The target was a DUF3293 domain-containing protein from Christiangramia.

Target sequence: MKQELINAYYHTSYNIFEPPISIKIGQQNPQLDILLKNHHQSCWAYVTAYNPFSELLPDEENEERHCLLKDKLNEYPFLEGEGVGLDPSWNPEKSLLILGISETDAVKLGEYFQQNAIVVGRRKGQARLVLLK

Starting antibody Fv, with heavy (HC) and light (LC) chains each numbered sequentially: VH: QVQLVESGGGSVQPGRSLRLSCEASGFTFSEKSMHWVRQPPGKGLEWVSSIDGKGGSTAYADSVKGRFTISRDNARNSLYLQMNSLRLEDTAFYYCAKYPLSPGEGPSAFAYWGQGTLVTVSS VL: QSVLTQPPSASGTPGQRVTISCSGSSSIIDDGYLYWYQQLPGTAPKLLIYRNDKRASGVPDRFSGSRSGTSASLAISGLRSEDEADYYCAAFDFSRPSRTVFGTGTKVTVL

Backbone model:
Amino acid sequence: MKQELINAYYHTSYNIFEPPISIKIGQQNPQLDILLKNHHQSCWAYVTAYNPFSELLPDEENEERHCLLKDKLNEYPFLEGEGVGLDPSWNPEKSLLILGISETDAVKLGEYFQQNAIVVGRRKGQARLVLLK
Amino acid sequence: QVQLVESGGGSVQPGRSLRLSCEASGFTFSEKSMHWVRQPPGKGLEWVSSIDGKGGSTAYADSVKGRFTISRDNARNSLYLQMNSLRLEDTAFYYCAKYPLSPGEGPSAFAYWGQGTLVTVSS
Amino acid sequence: QSVLTQPPSASGTPGQRVTISCSGSSSIIDDGYLYWYQQLPGTAPKLLIYRNDKRASGVPDRFSGSRSGTSASLAISGLRSEDEADYYCAAFDFSRPSRTVFGTGTKVTVL
Repeated sequence: MKQELINAYYHTSYNIFEPPISIKIGQQNPQLDILLKNHHQSCWAYVTAYNPFSELLPDEENEERHCLLKDKLNEYPFLEGEGVGLDPSWNPEKSLLILGISETDAVKLGEYFQQNAIVVGRRKGQARLVLLK
Repeated sequence: QVQLVESGGGSVQPGRSLRLSCEASGFTFSEKSMHWVRQPPGKGLEWVSSIDGKGGSTAYADSVKGRFTISRDNARNSLYLQMNSLRLEDTAFYYCAKYPLSPGEGPSAFAYWGQGTLVTVSS
Repeated sequence: QSVLTQPPSASGTPGQRVTISCSGSSSIIDDGYLYWYQQLPGTAPKLLIYRNDKRASGVPDRFSGSRSGTSASLAISGLRSEDEADYYCAAFDFSRPSRTVFGTGTKVTVL
């Protein structure tokens, strides 16, 4: 059960729209490393406000949650993106790549939006899954 | 032009059932969530139930959970509320409502409302 | 069980400013966006304010929303006879997604 969920996260593509970057858990991403260097940042997190506790919401309510997430990030540069999993019945989830946020603060943010997991990393590091329980 | 027209209201005795309908036009119905909001005569508004565009996500107020069922028929552009085991306190105007069409207008605000249909539960 | 509390009534004379408060628990009023609705006698509600302080299309600038902590306010400046209506705040209960909570309502009377 838990391993199947972890496997699903490893098959998810964590996309950034502009510039186009696709992050995979367990992998280093040279384009992301360049983006971080250009922003003078060493760490990042990928967070969604969509579908709290993996409970499907109407698109409009998820959009409002995404707006609330952006409102909480006044101090952080961020880029728009979406998480896309293997299950085609599950719509892509709007997400943000947040630059310069500590793992501790990213965990608090993910918990605030009732998320089951976030993805974090450092420049030249591998993307890492963080389970929020 | 978005139009929402409720029907199916009427007078019934406690414990009976009614089915409300809302006919929708002026937008792509299957892409939009739909909602029921009620208002007892002379009293305030109460959210009742919501359903997403595909019908996979539903939510209910605690006061109606287990008694009311929201549903939709996307081929007919129709929203329904099946109201079972009706109680005196269910007496209200029932409105169907919709969030805005445009993403910049507060995606979860009730921007469009029907005229309402009256349900009276009395013995 | 979440409740947004408003005063049951407010009044003013034409040209005056009327303010309506809305208060509730932090999971309702502090964590999400606030909305305001106007309901003229015998009609369905109409959206006035979304996302705390933004006016809906066609709403005059004499209507304004604001927010401070666990409290929100709707102000009507330059009060007119056509403003006589019931006013409701609303919010999502952030702890229970998809749940909209309406305020208890305020009847505004123009004297």

All structures and changes in binding described here were predicted computationally, and none was measured in the laboratory.

The first trial, HC Y99R, ranked far worse than the starting design. In CDR-H3, HC Tyr99 had rested against the target's Glu60 and Glu61 and hydrogen-bonded to Glu61. Arginine might seem to suit these acids, but no reliable complex emerged, suggesting that the ring's fit mattered more than complementary charge.

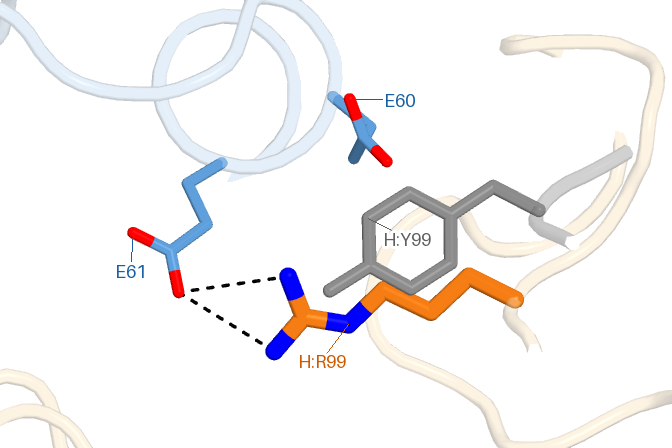
HC Y99R beside target Glu60 and Glu61, with the old side chain gray, the new one orange and target residues blue. The close-ups each come from a single predicted structure, whose polar contacts are dashed; the text counts only contacts that most of the models share.

HC Y99W with LC Y35L also ranked far worse. Tryptophan replaced the phenol beside target Glu61 with a larger ring system, while leucine could not supply the hydrogen bond from LC Tyr35 to target Glu64. The binder could not be placed with confidence, and either substitution may have been responsible.

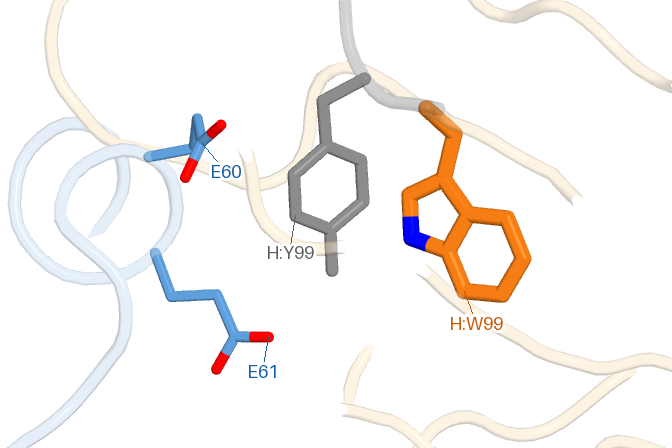
HC Y99W laid onto the earlier design's pose, with target Glu60 and Glu61.

Combining HC Y99A with LC D31S/Y33M again gave a far worse ranking. Besides removing the HC Tyr99 ring, this altered CDR-L1, where LC Asp31 had hydrogen-bonded to target Tyr112. LC Tyr33 had lain along the target helix at Glu64, Cys67, Leu68 and Asp71, hydrogen-bonding to Asp71. No dependable pose remained to separate these effects.

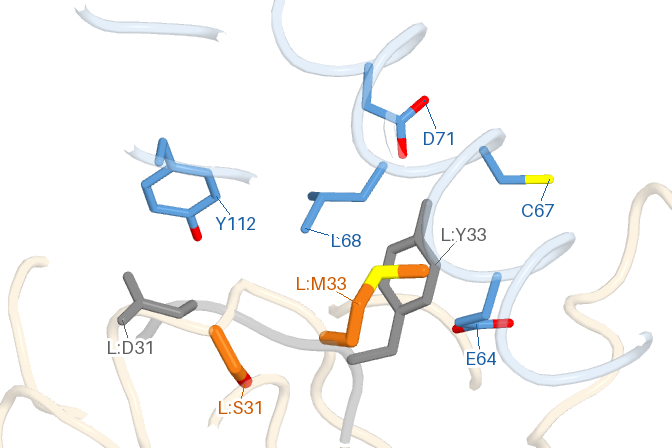
LC Y33M and D31S with target Glu64, Cys67, Leu68, Asp71 and Tyr112.

LC T100R ranked far better and became the parent. The CDR-L3 threonine had made no lasting target contact, whereas arginine formed a salt bridge with target Glu61, probably because it offered both reach and positive charge. LC Tyr33 also gained a hydrogen bond to the backbone of target Leu68, and the bond to target Tyr112 passed from LC Asp31 to the LC Gly32 backbone.

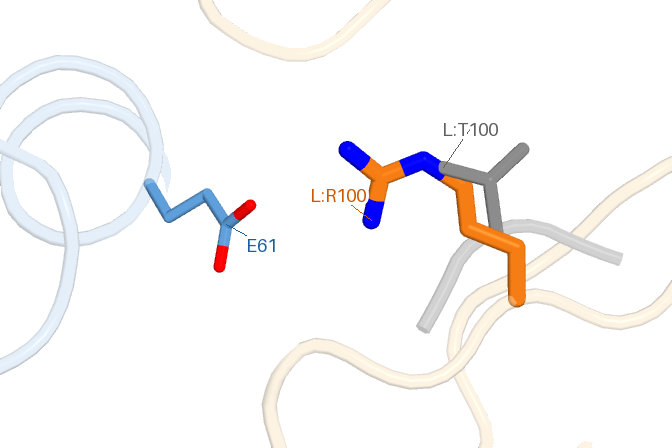
LC T100R with target Glu61.

HC G106W with LC G32L ranked far worse than this parent. HC Gly106 had only grazed target Glu64, and LC Gly32 had bonded to target Tyr112 through its backbone. No credible complex was predicted, perhaps because one or both loops needed the small size or flexibility of glycine.

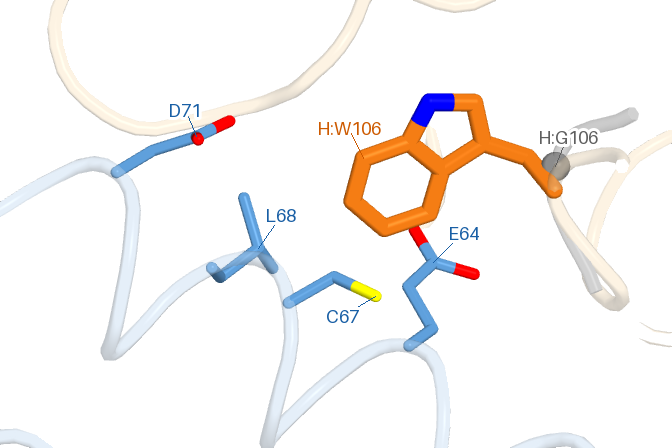
HC G106W with target Glu64, Cys67, Leu68 and Asp71.

Pairing HC Y99W with LC R100F likewise ranked far worse. Neither new aromatic residue kept a stable target contact, so target Glu61 lost both its tyrosine hydrogen bond and its salt bridge. HC Pro107 also left the target helix. Large rings apparently could not stand in for these polar partners.

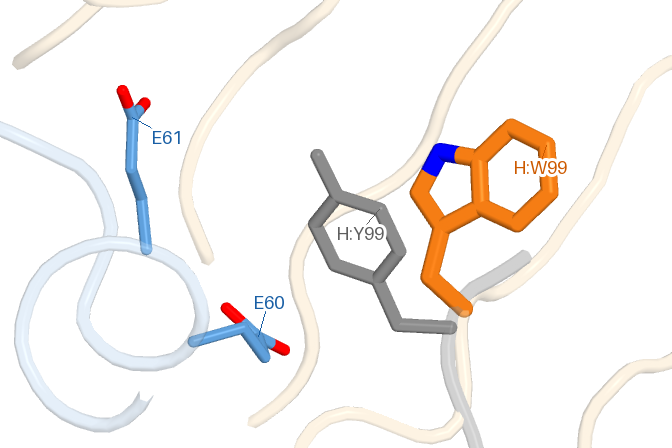
HC Y99W with target Glu60 and Glu61.

HC S102L left the ranking about the same and was not retained. Neither serine nor leucine engaged the target consistently from this CDR-H3 position, so the added hydrophobic surface had no evident partner.

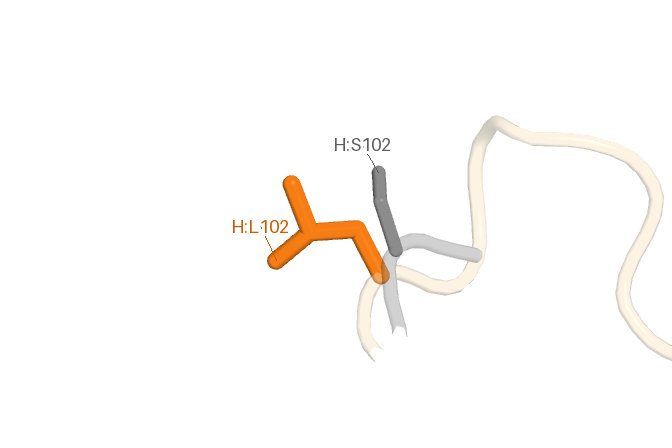
HC S102L, with no target residue near enough to be drawn.

HC G56D/P107Y with LC F92P ranked better and became the new parent. HC Tyr107 covered target Glu60, Glu63 and Glu64, as proline had, but also reached Cys67 and hydrogen-bonded to Glu64 through its backbone. HC Asp56 only brushed target Leu56, and LC Pro92 gave up the phenylalanine's contact with target Glu61. Elsewhere, LC Arg51 gained a salt bridge with target Glu64. Wider coverage of the helix plausibly helped, although no substitution was tested alone.

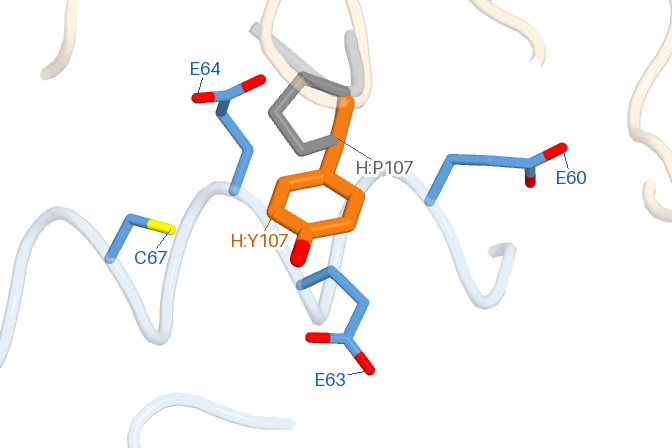
HC P107Y with target Glu60, Glu63, Glu64 and Cys67.

LC D31A/S98G ranked better still, and both substitutions were carried forward. LC Asp31 had leaned against target Tyr112, whereas alanine hydrogen-bonded to it through the backbone, taking over from LC Gly32. LC Gly98, like the serine it replaced, lay at the fringe of target Leu57 and Glu61. Removing a negative charge near an acidic target may have helped, but the contacts offered no clear explanation.

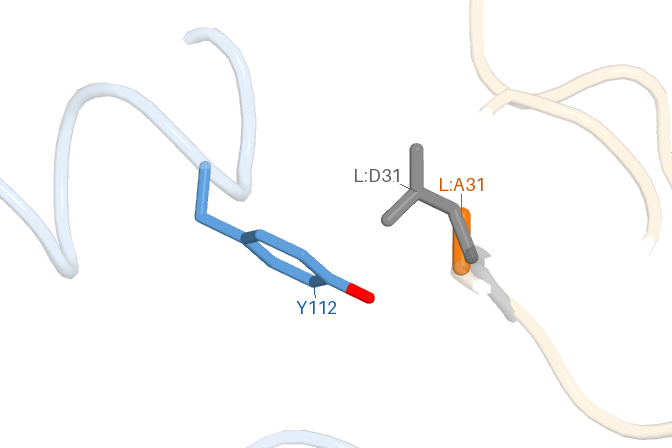
LC D31A with target Tyr112.

With HC S108A the ranking was essentially unchanged, and the parent was kept. Serine had hydrogen-bonded to target Glu64 and the backbone of target Glu60. Alanine lost the hydroxyl but sat against target Glu61 and Glu64 and preserved a backbone bond to Glu64, suggesting that the hydroxyl was dispensable.

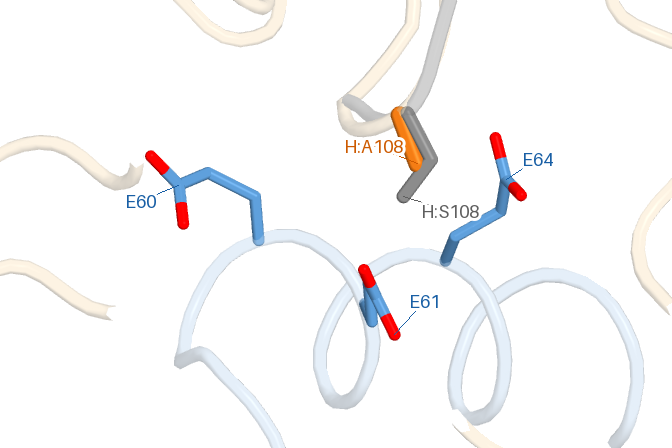
HC S108A with target Glu60, Glu61 and Glu64.

HC S108L with LC Y33N ranked far worse. Leucine contacted target Glu60, Glu61 and Glu64 without the serine's hydrogen bonds. Asparagine bonded to target Glu64 but abandoned the tyrosine's contacts with Cys67, Leu68 and Asp71. HC Tyr99 also lost its packing against target Glu61. Crowding by leucine, loss of the ring, or both could have been responsible.

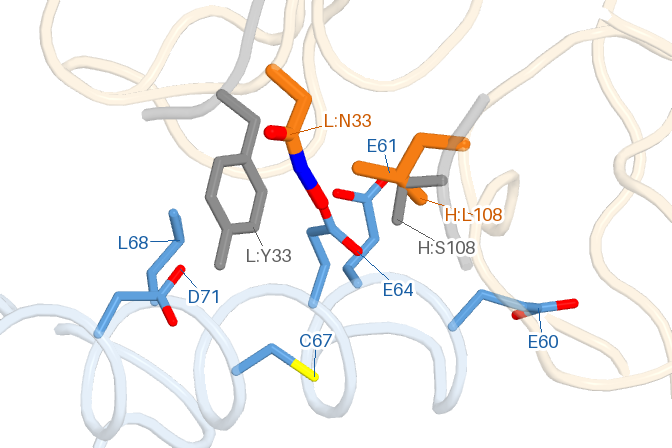
LC Y33N and HC S108L with target Glu60, Glu61, Glu64, Cys67, Leu68 and Asp71.

HC S102L, repeated on the current parent, again ranked about the same. The leucine still found no regular partner on the target. A salt bridge appeared between LC Arg51 and target Asp71, but brought no evident benefit.

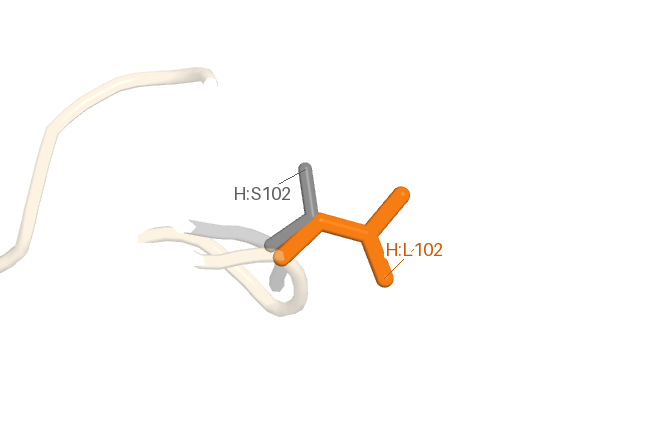
HC S102L, with no target residue within drawing range.

HC S102L/S108A with LC D30E also ranked level with the parent and was set aside. HC Leu102 remained out of contact, and HC Ala108 lay against target Glu61 and Glu64 without hydrogen bonds. LC Glu30, longer than aspartate but equally charged, still only skimmed target Tyr112.

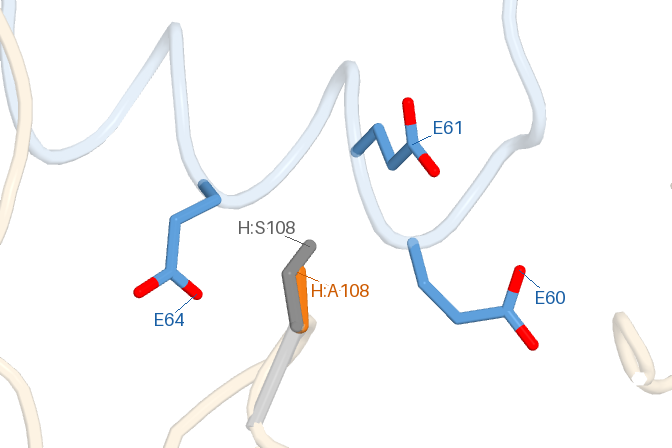
HC S108A with target Glu60, Glu61 and Glu64.

A far worse ranking followed HC Y99F/Y107D with LC F94Y. The pose shifted, and both new HC residues lost their hold on the target. Phenylalanine lacked the hydroxyl that had bonded to target Glu61, and aspartate may have been repelled by the glutamates. LC Phe94 had nestled among target Arg65, Leu68, Tyr112, Phe113 and Gln114, whereas tyrosine lay against Glu61 and Arg65 and bonded to Glu64. The individual contributions could not be separated.

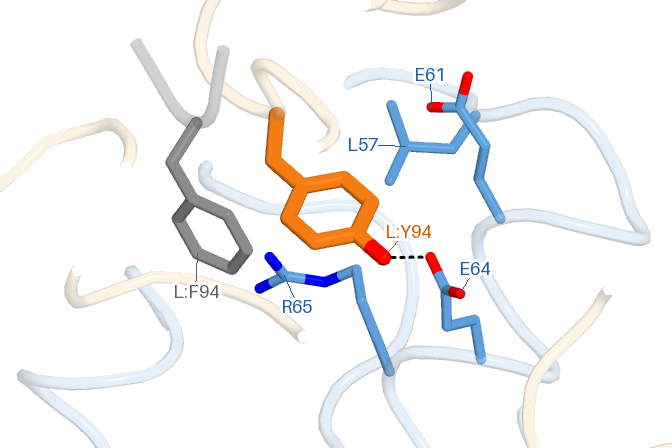
LC F94Y, with the old binder laid onto the new pose, beside target Leu57, Glu61, Glu64 and Arg65.

HC D52S/Y107P with LC Y33F ranked worse. HC Ser52 preserved the contact with target Pro58, but the restored HC Pro107 no longer engaged the helix. LC Phe33 kept the ring's packing while losing the hydrogen bonds to target Asp71 and the Cys67 and Leu68 backbone. The salt bridge from LC Arg100 to target Glu61 also disappeared, leaving several possible causes.

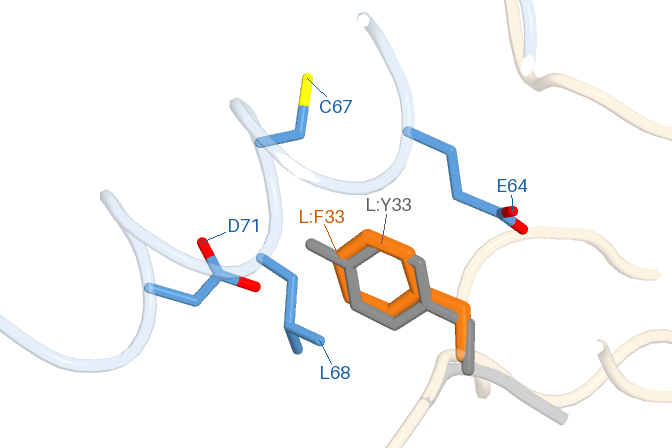
LC Y33F with target Glu64, Cys67, Leu68 and Asp71.

HC Y99R with LC Y33Q ranked far worse. Flexible polar side chains replaced the tyrosines that had faced target Glu60 and Glu61 and the stretch from Glu64 to Asp71, and no trustworthy pose was obtained. Since HC Y99R had been enough to do this in the starting design, the result said little about glutamine.

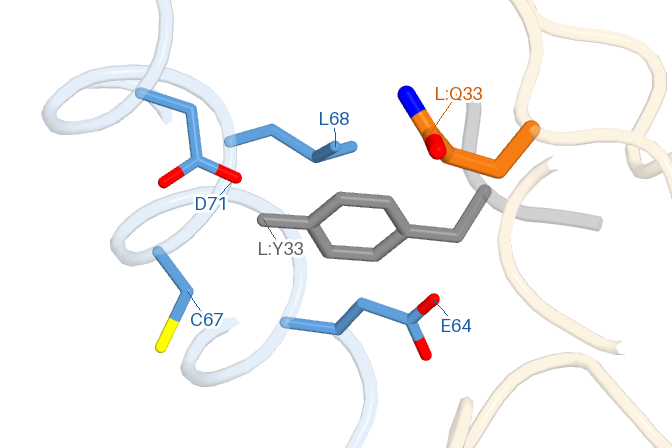
LC Y33Q with target Glu64, Cys67, Leu68 and Asp71.

The best design overall carried HC G56D/P107Y and LC D31A/F92P/S98G/T100R. It ranked far better than the starting design, and its interface was predicted with confidence.

Final sequence: VH: QVQLVESGGGSVQPGRSLRLSCEASGFTFSEKSMHWVRQPPGKGLEWVSSIDGKGDSTAYADSVKGRFTISRDNARNSLYLQMNSLRLEDTAFYYCAKYPLSPGEGYSAFAYWGQGTLVTVSS VL: QSVLTQPPSASGTPGQRVTISCSGSSSIIDAGYLYWYQQLPGTAPKLLIYRNDKRASGVPDRFSGSRSGTSASLAISGLRSEDEADYYCAAPDFSRPGRRVFGTGTKVTVL

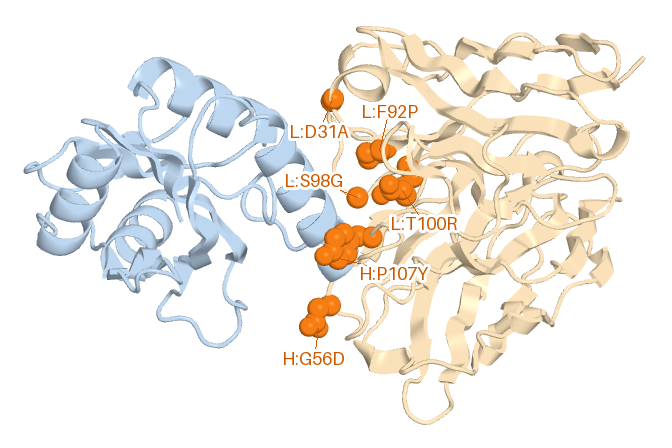
The final complex, with the target pale blue, the binder pale orange and side chains that differ from the start as orange spheres.

The predictions favored a binder that met the target's acidic helix with tyrosines and a well-placed positive charge. Arginine at LC 100, the only substitution to improve the ranking on its own, ultimately bridged target Glu61 and Glu64. Tyrosines at HC 99 and LC 33 combined ring packing with hydrogen bonds to target Glu61 and Asp71, respectively, and every variant that replaced either ranked worse. HC Tyr107 extended along the helix, LC Tyr35 bonded to target Glu64, and a small serine or alanine suited HC 108.

On the flanks, the favored design held LC Phe94 against target Tyr112 and Phe113, LC Pro97 against target Pro52, Phe53 and Leu57, and HC Ser33, Asp52 and Ser57 along the target segment from Leu56 to Glu60. The predictions argued against arginine at HC 99 and, less certainly because they came from combined substitutions, against aspartate at HC 107, phenylalanine at LC 100 and bulky residues at HC 106, HC 108 or LC 32.